Student: The target is a DUF3903 domain-containing protein from Bacillaceae, possibly just one domain of it: MKQYIFTFSTHHQQPVIWEEAIIADGMMDACIKAKKLCRQYEREKQIPIRIQYKGVRYCNEDIA

The starting binder is an antibody Fv: VH: EVQLVQSGAEVKKPGESLKISCKGSGYTDTAVSSGWVRQMPGKGLEWMGIIFIIVGFIRYSPSFQGQVTISADKSITTAYLQWSSLKASDTAMYYCARWEADDDYWELYWGQGTLVTVSS VL: DIVMTQTPLSSPVTLGQPASISCRSSQSLLRSSGYDDLSWLQQRPGQPPRLLIYKGSNRASGVPDRFSGSGAGTDFTLKISRVEAEDVGVYYCMQDRDDPVTFGGGTKVEIK

Backbone model:
């Protein structure tokens, strides 16, 4: 099971930066899921959010 | 409707550089990735690489890593494919493609193709 | 790389008769969502590829219902229930389950 790691950041003077680990079966799937999550945050926070891909890690156990 | 328009056919000599383009019309917020496909004369399709638009990450297929450069300009939705030194074996049709996806929407759009001919 | 194997390489068909194209992947294309990351493309002579089927069995917009996709996991089938003259071309399966994206070798459909 793969976790795709993305950095999300708010687009303002003091950006809030955090990571999201997205469970996905491939890079295309991960990007679609990351985009949906990004749009959800943008609607909730009412500010633009930038995504950056950081990597993938493999998980044999439960995913948080 | 998304339309992808590629730059015109090219006739080149080995060793020359080349940059071809693929411009999307009717751009939407559902764009996920853009990529390039090679079709050598009389052969099948092969992915060269994909740029994941929203994250700005490029994944090359192994046989094309280091052979070409893929890039994009998100502000005008144009993707590029570039060679620093063409070889005769680069003679092929090149298609661009763009994935558009959302919860209930999945589309793969194709450009009209750019024929690249490399001959001495 | 996930290897995609198509059979037959060529499928000559009488107008109005069905055609069936097989695609086998070297690894499962099934996602945790329950869909398979398998697409079918059509390339008519002299034209760019066109999406026919995505996620195993979903017809793309504007694709006639005579085209259907079935199968799961590693074995997939594209069927054309009644072949028409405009269906001549090469059909490719494609997977985007794992990197790199890969195509099958193609199946040429032609009228005999």

Where does it sit?

Tutor: Against a helical stretch, the adjoining loop and neighbouring strands. Every structure and every verdict on binding here is computed rather than measured. Numbering runs sequentially along each chain, with no antibody scheme. Binder residues are marked heavy or light, and the template is the best design so far.

Student: The first trial pairs heavy Asp102Tyr with light Ser32Lys. The aspartate grazes target Lys36 and Arg39, and the serine makes a backbone hydrogen bond to target Asp25. Does this make a better binder?

Tutor: No, it is predicted to be about the same, so the template stays. The tyrosine finds no lasting partner, and contacts shift around target Lys35 and Lys36. The new lysine keeps the bond, presumably because a backbone interaction needs no particular side chain.

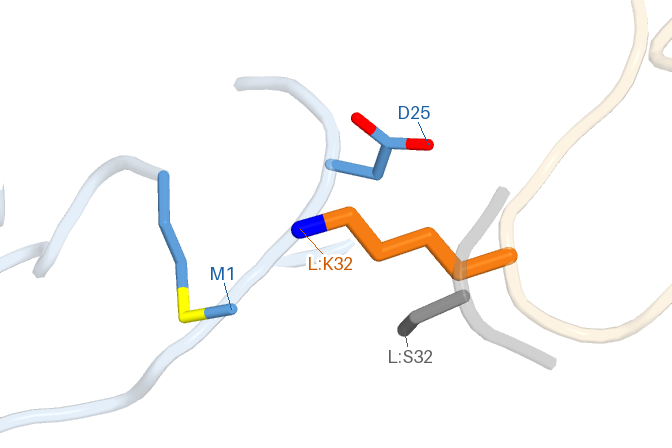
Light Ser32Lys beside target Met1 and Asp25, with the old side chain gray, the new one orange and target residues blue. Here and below, any dashes link polar atoms that lie close in one sampled model; the text goes by what most predictions agree on, which may be fewer bonds.

Student: Heavy Phe52 rests against target Met27, Met28 and Cys31. Is heavy Phe52Leu enhancing, neutral or detrimental?

Tutor: Strongly detrimental in the prediction, with no reliable binding arrangement. Leucine is hydrophobic too, so these sulfur-containing side chains probably favor the breadth of an aromatic ring.

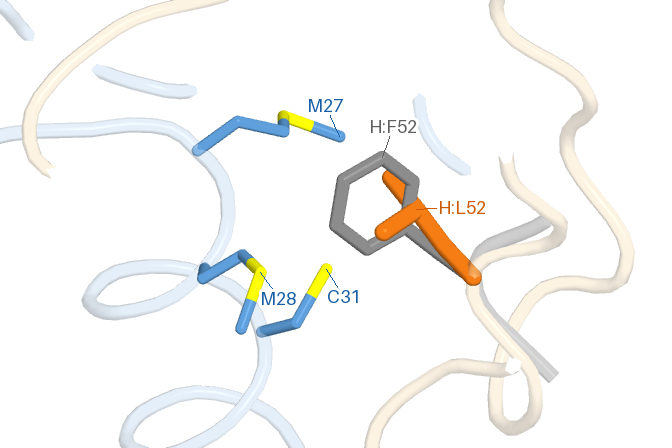
Heavy Phe52Leu with target Met27, Met28 and Cys31.

Student: Light Asp37 has no stable target contact, while light Asp98 forms a salt bridge with target Lys2. Are light Asp37Gly and Asp98Asn together favorable or unfavorable?

Tutor: Favorable, as modelled, and both enter the template. Neither new residue holds the target steadily, but light Arg97 moves clear of the like-charged target Lys2 and bonds backbone to backbone with target Gly26. Light Arg31 takes over its bond to the target Asp25 backbone. The loops may settle better, though neither replacement can be credited alone.

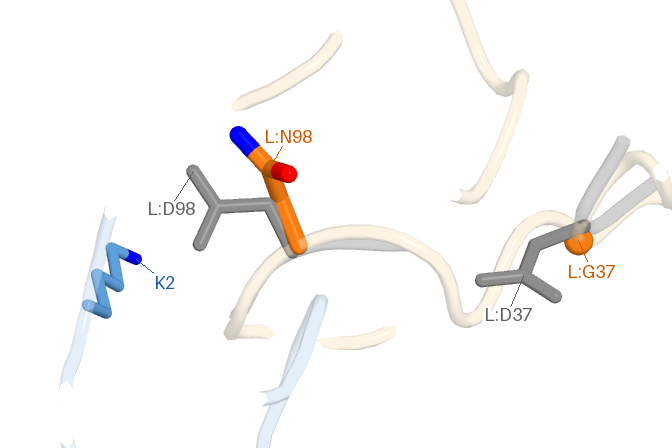
Light Asp98Asn and Asp37Gly with target Lys2.

Student: What's the likely effect of heavy Asp29Gln with heavy Phe52Val? The aspartate's backbone bonds to target Lys35 and Arg39, and the ring covers target Met27, Met28 and Cys31.

Tutor: A large predicted loss, without a dependable pose. Removing the ring is a plausible cause, given the leucine result, but the glutamine may contribute.

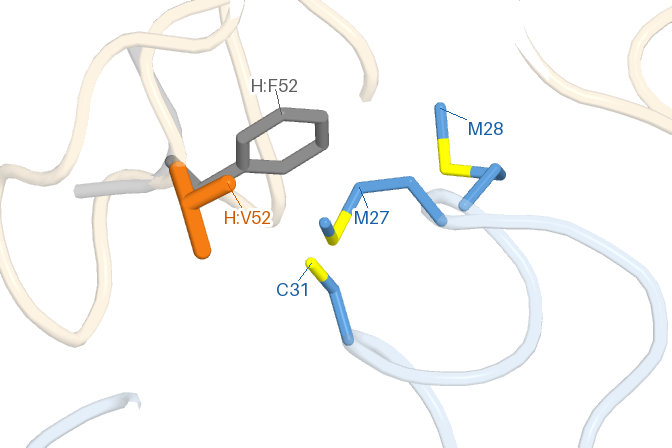
Heavy Phe52Val with target Met27, Met28 and Cys31.

Student: Heavy Asp103 forms a salt bridge with target Lys36. What's the binding outcome of heavy Asp103Glu?

Tutor: No meaningful shift is expected, and the template keeps aspartate. Glutamate makes the same bridge, so the flexible lysine apparently accommodates either length.

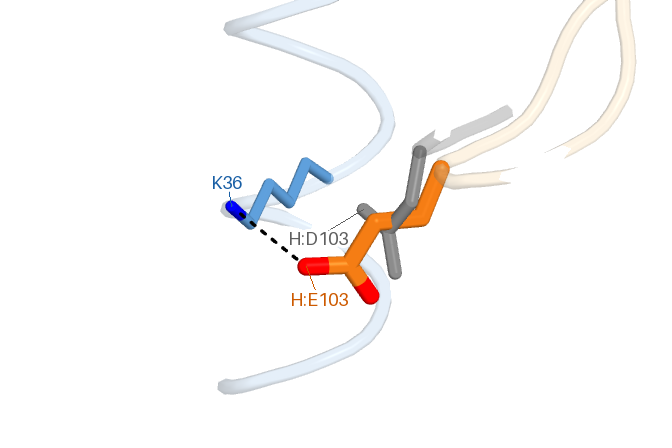
Heavy Asp103Glu with target Lys36.

Student: Heavy Ala31 bonds through its backbone to target Lys35. Does heavy Ala31Tyr make a better binder?

Tutor: Yes, the prediction says it does, and the tyrosine is carried forward. It only brushes that lysine, and heavy Ile54 loses touch with target Ile51, so the contacts don't explain the gain.

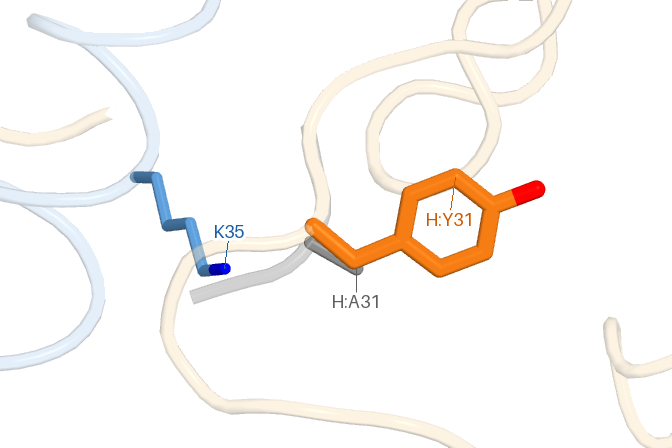
Heavy Ala31Tyr with target Lys35.

Student: Next come heavy Asp29Trp, Phe52Gln and Trp99Leu, plus light Arg31His. In order, the old residues touch target Lys35; Met27, Met28 and Cys31; Met28; and Asp25 and Asp29. How would you classify this trial?

Tutor: Highly detrimental by computation, with no trustworthy placement on the target. Losing both aromatics around target Met28 is a likely reason, though the replacements can't be separated.

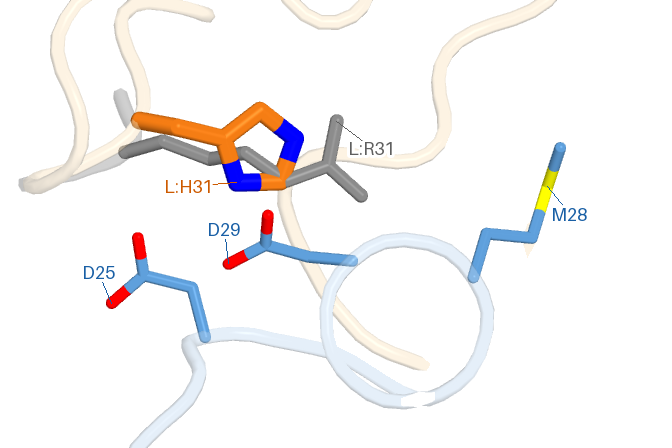
Light Arg31His with target Asp25, Met28 and Asp29.

Student: Heavy Phe57 lies against target Met27 and Tyr53, and heavy Asp102 now skims target Ile32. Are heavy Phe57Val and Asp102Thr favorable or unfavorable?

Tutor: Neither; the pair looks neutral in the model and isn't kept. Valine reaches the same partners, and threonine grazes target Lys36. Other contacts come and go, perhaps cancelling out. This ring seems dispensable.

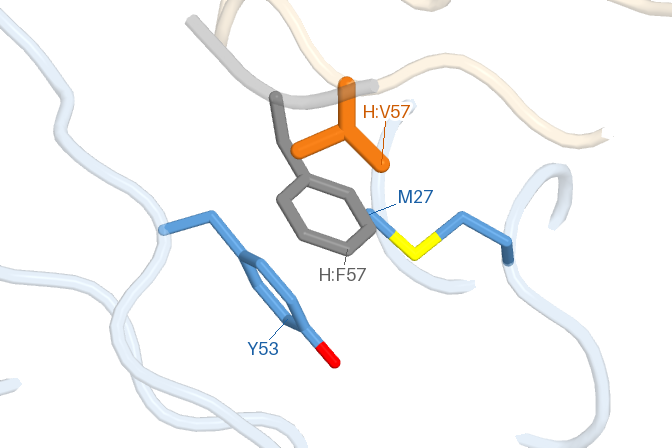
Heavy Phe57Val with target Met27 and Tyr53.

Student: Take heavy Thr30Glu and Val55Phe with light Ser32Lys and Asp99Trp. The threonine brushes target Lys35. The valine nestles among target Phe6, Cys31, Ile51 and Tyr53, bonding to the last backbone to backbone. The serine bonds to target Asp25, and the aspartate to the target Met27 backbone. What's the likely effect?

Tutor: Likely a large loss in computed binding. The lysine still holds target Asp25, but glutamate and tryptophan have no steady partners, and phenylalanine loses both packing and bonding with target Tyr53. Its bulk may prevent the backbones from meeting, among other possible causes.

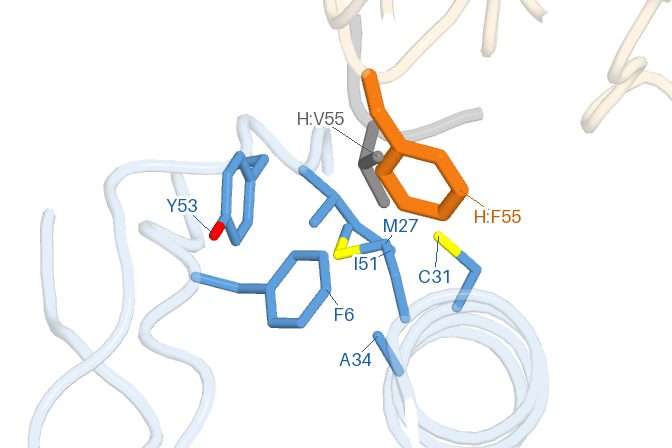
Heavy Val55Phe with target Phe6, Met27, Cys31, Ala34, Ile51 and Tyr53.

Student: Now heavy Val32Ile, Ile54Val, Gly56Gln and Asp102Thr. The valine contacts target Met28 and Ile32, and the isoleucine target Lys35. The glycine just reaches target Ile51, and the aspartate target Ile32. What's the outcome?

Tutor: A predicted improvement, and all four join the template. Heavy Ile32 and Thr102 keep their predecessors' contacts, while heavy Val54 adds target Cys31. Heavy Gln56 leans on target Arg50 and hydrogen-bonds to the target Ile51 backbone. That extra hold on the strand may help, but it isn't tested alone.

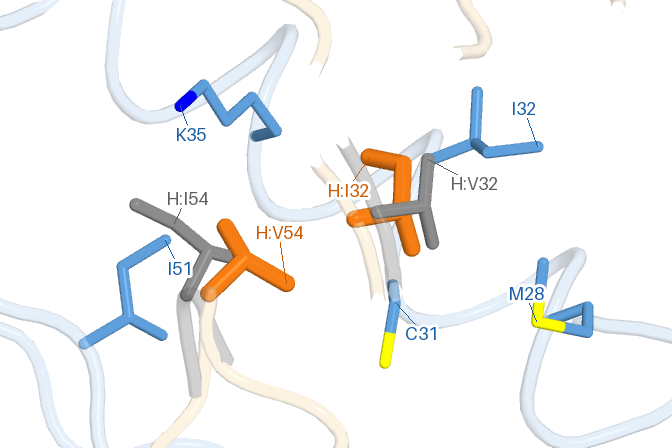
Heavy Val32Ile and Ile54Val with target Met28, Cys31, Ile32, Lys35 and Ile51.

Student: Heavy Val55 occupies its hydrophobic pocket, and light Arg97 has a salt bridge to target Asp25 and a backbone bond with target Gly26. Do heavy Val55Ala and light Arg97Lys make a better binder?

Tutor: No, a far worse one, as predicted. Alanine retains only packing against target Tyr53, and lysine touches target Asp25 with neither bridge nor bond. Alanine probably underfills the pocket, and lysine may lack arginine's reach and geometry despite sharing its charge.

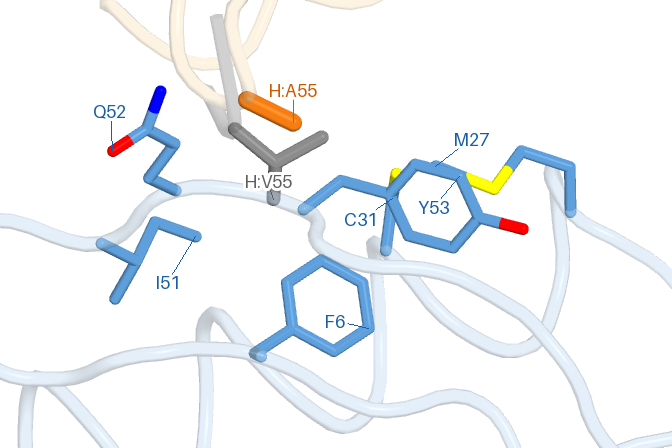
Heavy Val55Ala with target Phe6, Met27, Cys31, Ile51, Gln52 and Tyr53.

Student: How would you classify heavy Tyr31Lys with light Arg97Leu? The tyrosine skims target Lys35, and the arginine holds target Asp25 and Gly26.

Tutor: Detrimental to modelled affinity. The lysine skims the same residue, while leucine hardly reaches the target loop. The lost salt bridge is a reasonable suspect, but this also removes a tyrosine that helps on its own.

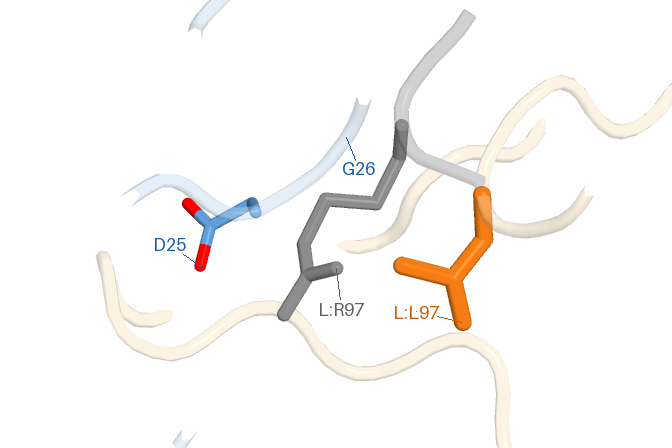
Light Arg97Leu with target Asp25 and Gly26.

Student: Consider heavy Asp29Gly, Val55Ile and Gln56Ile with light Asp99Glu. The originals engage target Lys35, the pocket, target Arg50 and Ile51, and target Met27, respectively. Favorable or unfavorable?

Tutor: Very unfavorable in the prediction, which yields no convincing complex. Crowding the pocket or losing the glutamine's hydrogen bond could be responsible, but there are no contacts to check.

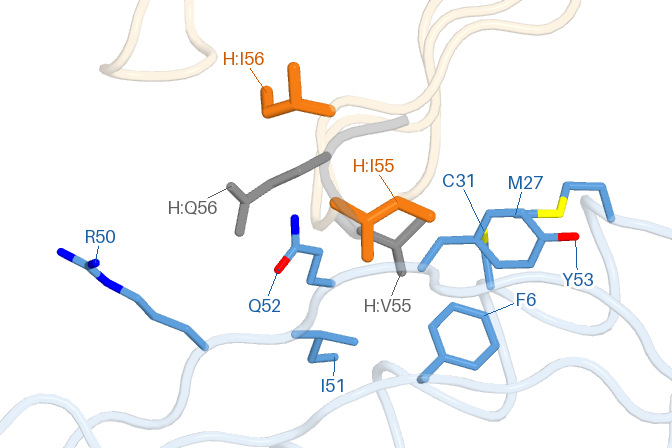
Heavy Val55Ile and Gln56Ile with target Phe6, Met27, Cys31 and Arg50 through Tyr53.

Student: Light Asp96 makes only glancing contact with target Asp25, Gly26 and Met28. What's the likely effect of light Asp96Ser?

Tutor: A large expected loss. Serine has no persistent target contact. Light Arg97 trades its bond with target Gly26 for one to the target Asp25 backbone, which light Arg31 releases, and again lies near target Lys2. The aspartate may therefore help position these arginines.

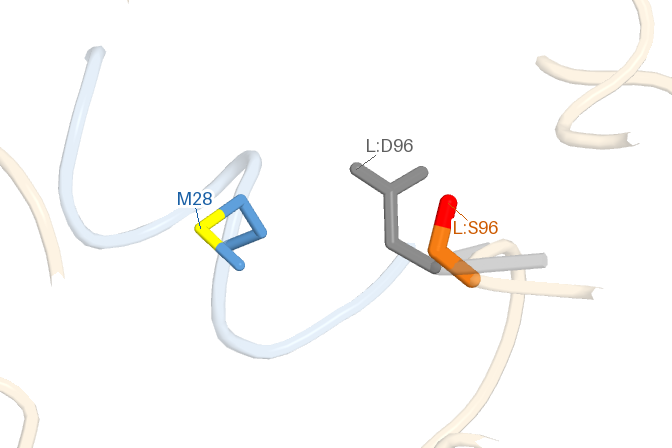
Light Asp96Ser with target Met28.

Student: What's the outcome of heavy Val54Ser, Arg59Trp and Asp103Tyr with light Asp99Phe? The valine meets target Cys31 and Lys35, and the arginine grazes target Met27 and Tyr53. The heavy aspartate pairs with target Lys36, and the light one bonds to target Met27.

Tutor: A reduction in predicted binding. Serine keeps only target Lys35, tryptophan and tyrosine find no stable contact, and phenylalanine touches target Met27 without the hydrogen bond. The added aromatics apparently don't repay the lost interactions.

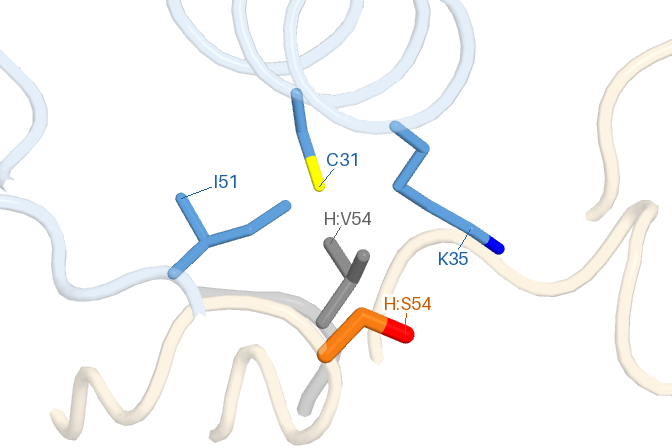
Heavy Val54Ser with target Cys31, Lys35 and Ile51.

Student: Heavy Gln56 engages target Arg50 and Ile51, and heavy Phe57 target Met27 and Tyr53. Do heavy Gln56Leu and Phe57Asn make a better binder?

Tutor: No, a much worse one in the model. Asparagine keeps the ring's partners, but leucine disengages, and heavy Val55 loses target Cys31 and its backbone bond with target Tyr53. The pair seems to loosen the loop from the strand.

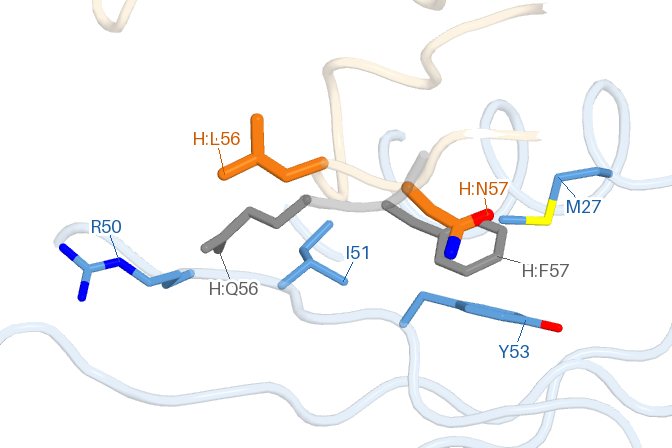
Heavy Phe57Asn and Gln56Leu with target Met27, Arg50, Ile51 and Tyr53.

Student: Next are heavy Val55Leu and Thr102Val with light Arg31Asn and Ser32Asn. The valine fills the pocket and the threonine brushes target Ile32. Both light residues bond to target Asp25, with the arginine also against target Asp29. Enhancing, neutral or detrimental?

Tutor: Severely detrimental, as computed, and no credible pose emerges. Leucine may fit the pocket poorly, or the acidic patch may miss the arginine; this trial can't distinguish the causes.

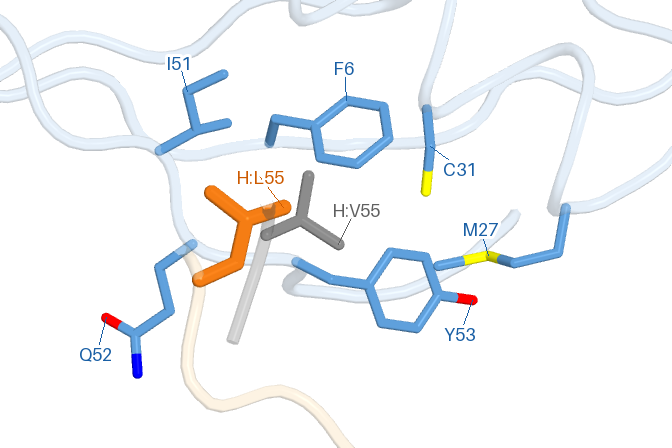
Heavy Val55Leu, laid onto the earlier design's pose, with target Phe6, Met27, Cys31 and Ile51 through Tyr53.

Student: Light Ser32 bonds to target Asp25 through both backbone and side chain. Is light Ser32Asp favorable or unfavorable?

Tutor: Neither; it is predicted to be neutral, and serine stays. The backbone bond survives, while the side-chain bond gives way to neighbouring negative charges. The backbone again seems to be what matters here.

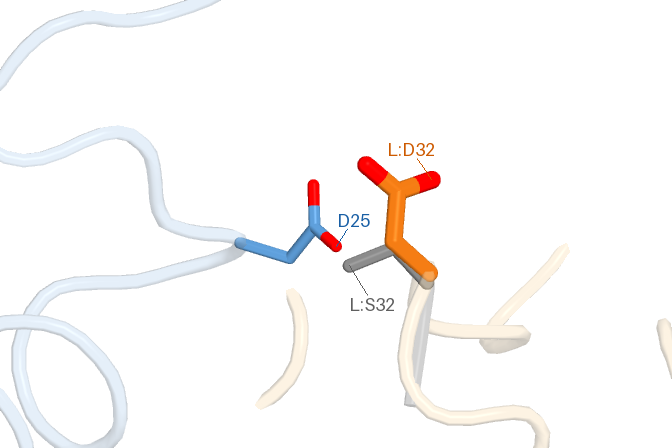
Light Ser32Asp with target Asp25.

Student: Which design comes out best?

Tutor: The template carrying heavy Ala31Tyr, Val32Ile, Ile54Val, Gly56Gln and Asp102Thr, with light Asp37Gly and Asp98Asn. It is predicted to bind far better than the start, with a confidently modelled interface: VH: EVQLVQSGAEVKKPGESLKISCKGSGYTDTYISSGWVRQMPGKGLEWMGIIFIVVQFIRYSPSFQGQVTISADKSITTAYLQWSSLKASDTAMYYCARWEATDDYWELYWGQGTLVTVSS VL: DIVMTQTPLSSPVTLGQPASISCRSSQSLLRSSGYDGLSWLQQRPGQPPRLLIYKGSNRASGVPDRFSGSGAGTDFTLKISRVEAEDVGVYYCMQDRNDPVTFGGGTKVEIK

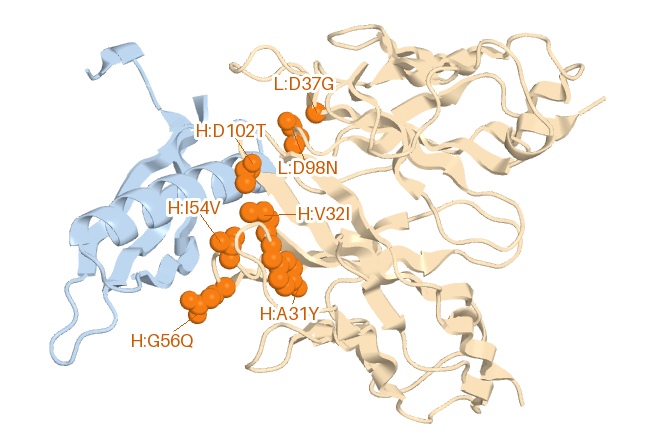
The final complex, with the target pale blue, the binder pale orange and side chains that differ from the start as orange spheres.

Student: So what does this target want from a binder?

Tutor: The predictions favor a hydrophobic centre over target Met27, Met28 and Cys31, with an aromatic ring at heavy 52, where even leucine fails, and heavy Trp99 and Ile32 alongside. At the strand, they favor compact valine at heavy 55 and hydrogen-bonding glutamine at heavy 56. Every trial replacing either of those fares far worse, although always with other replacements present.

Around target Asp25 and Asp29, they favor light Arg31 and Arg97, apparently supported by light Asp96, with light Asp99 bonding to the target Met27 backbone. Either acidic side chain at heavy 103 suits target Lys36, and light 32 and heavy 102 look tolerant.

They argue against resizing heavy Val55, trading polar contacts for bulky aromatics, or treating a residue like light Asp96 as expendable because it scarcely meets the target.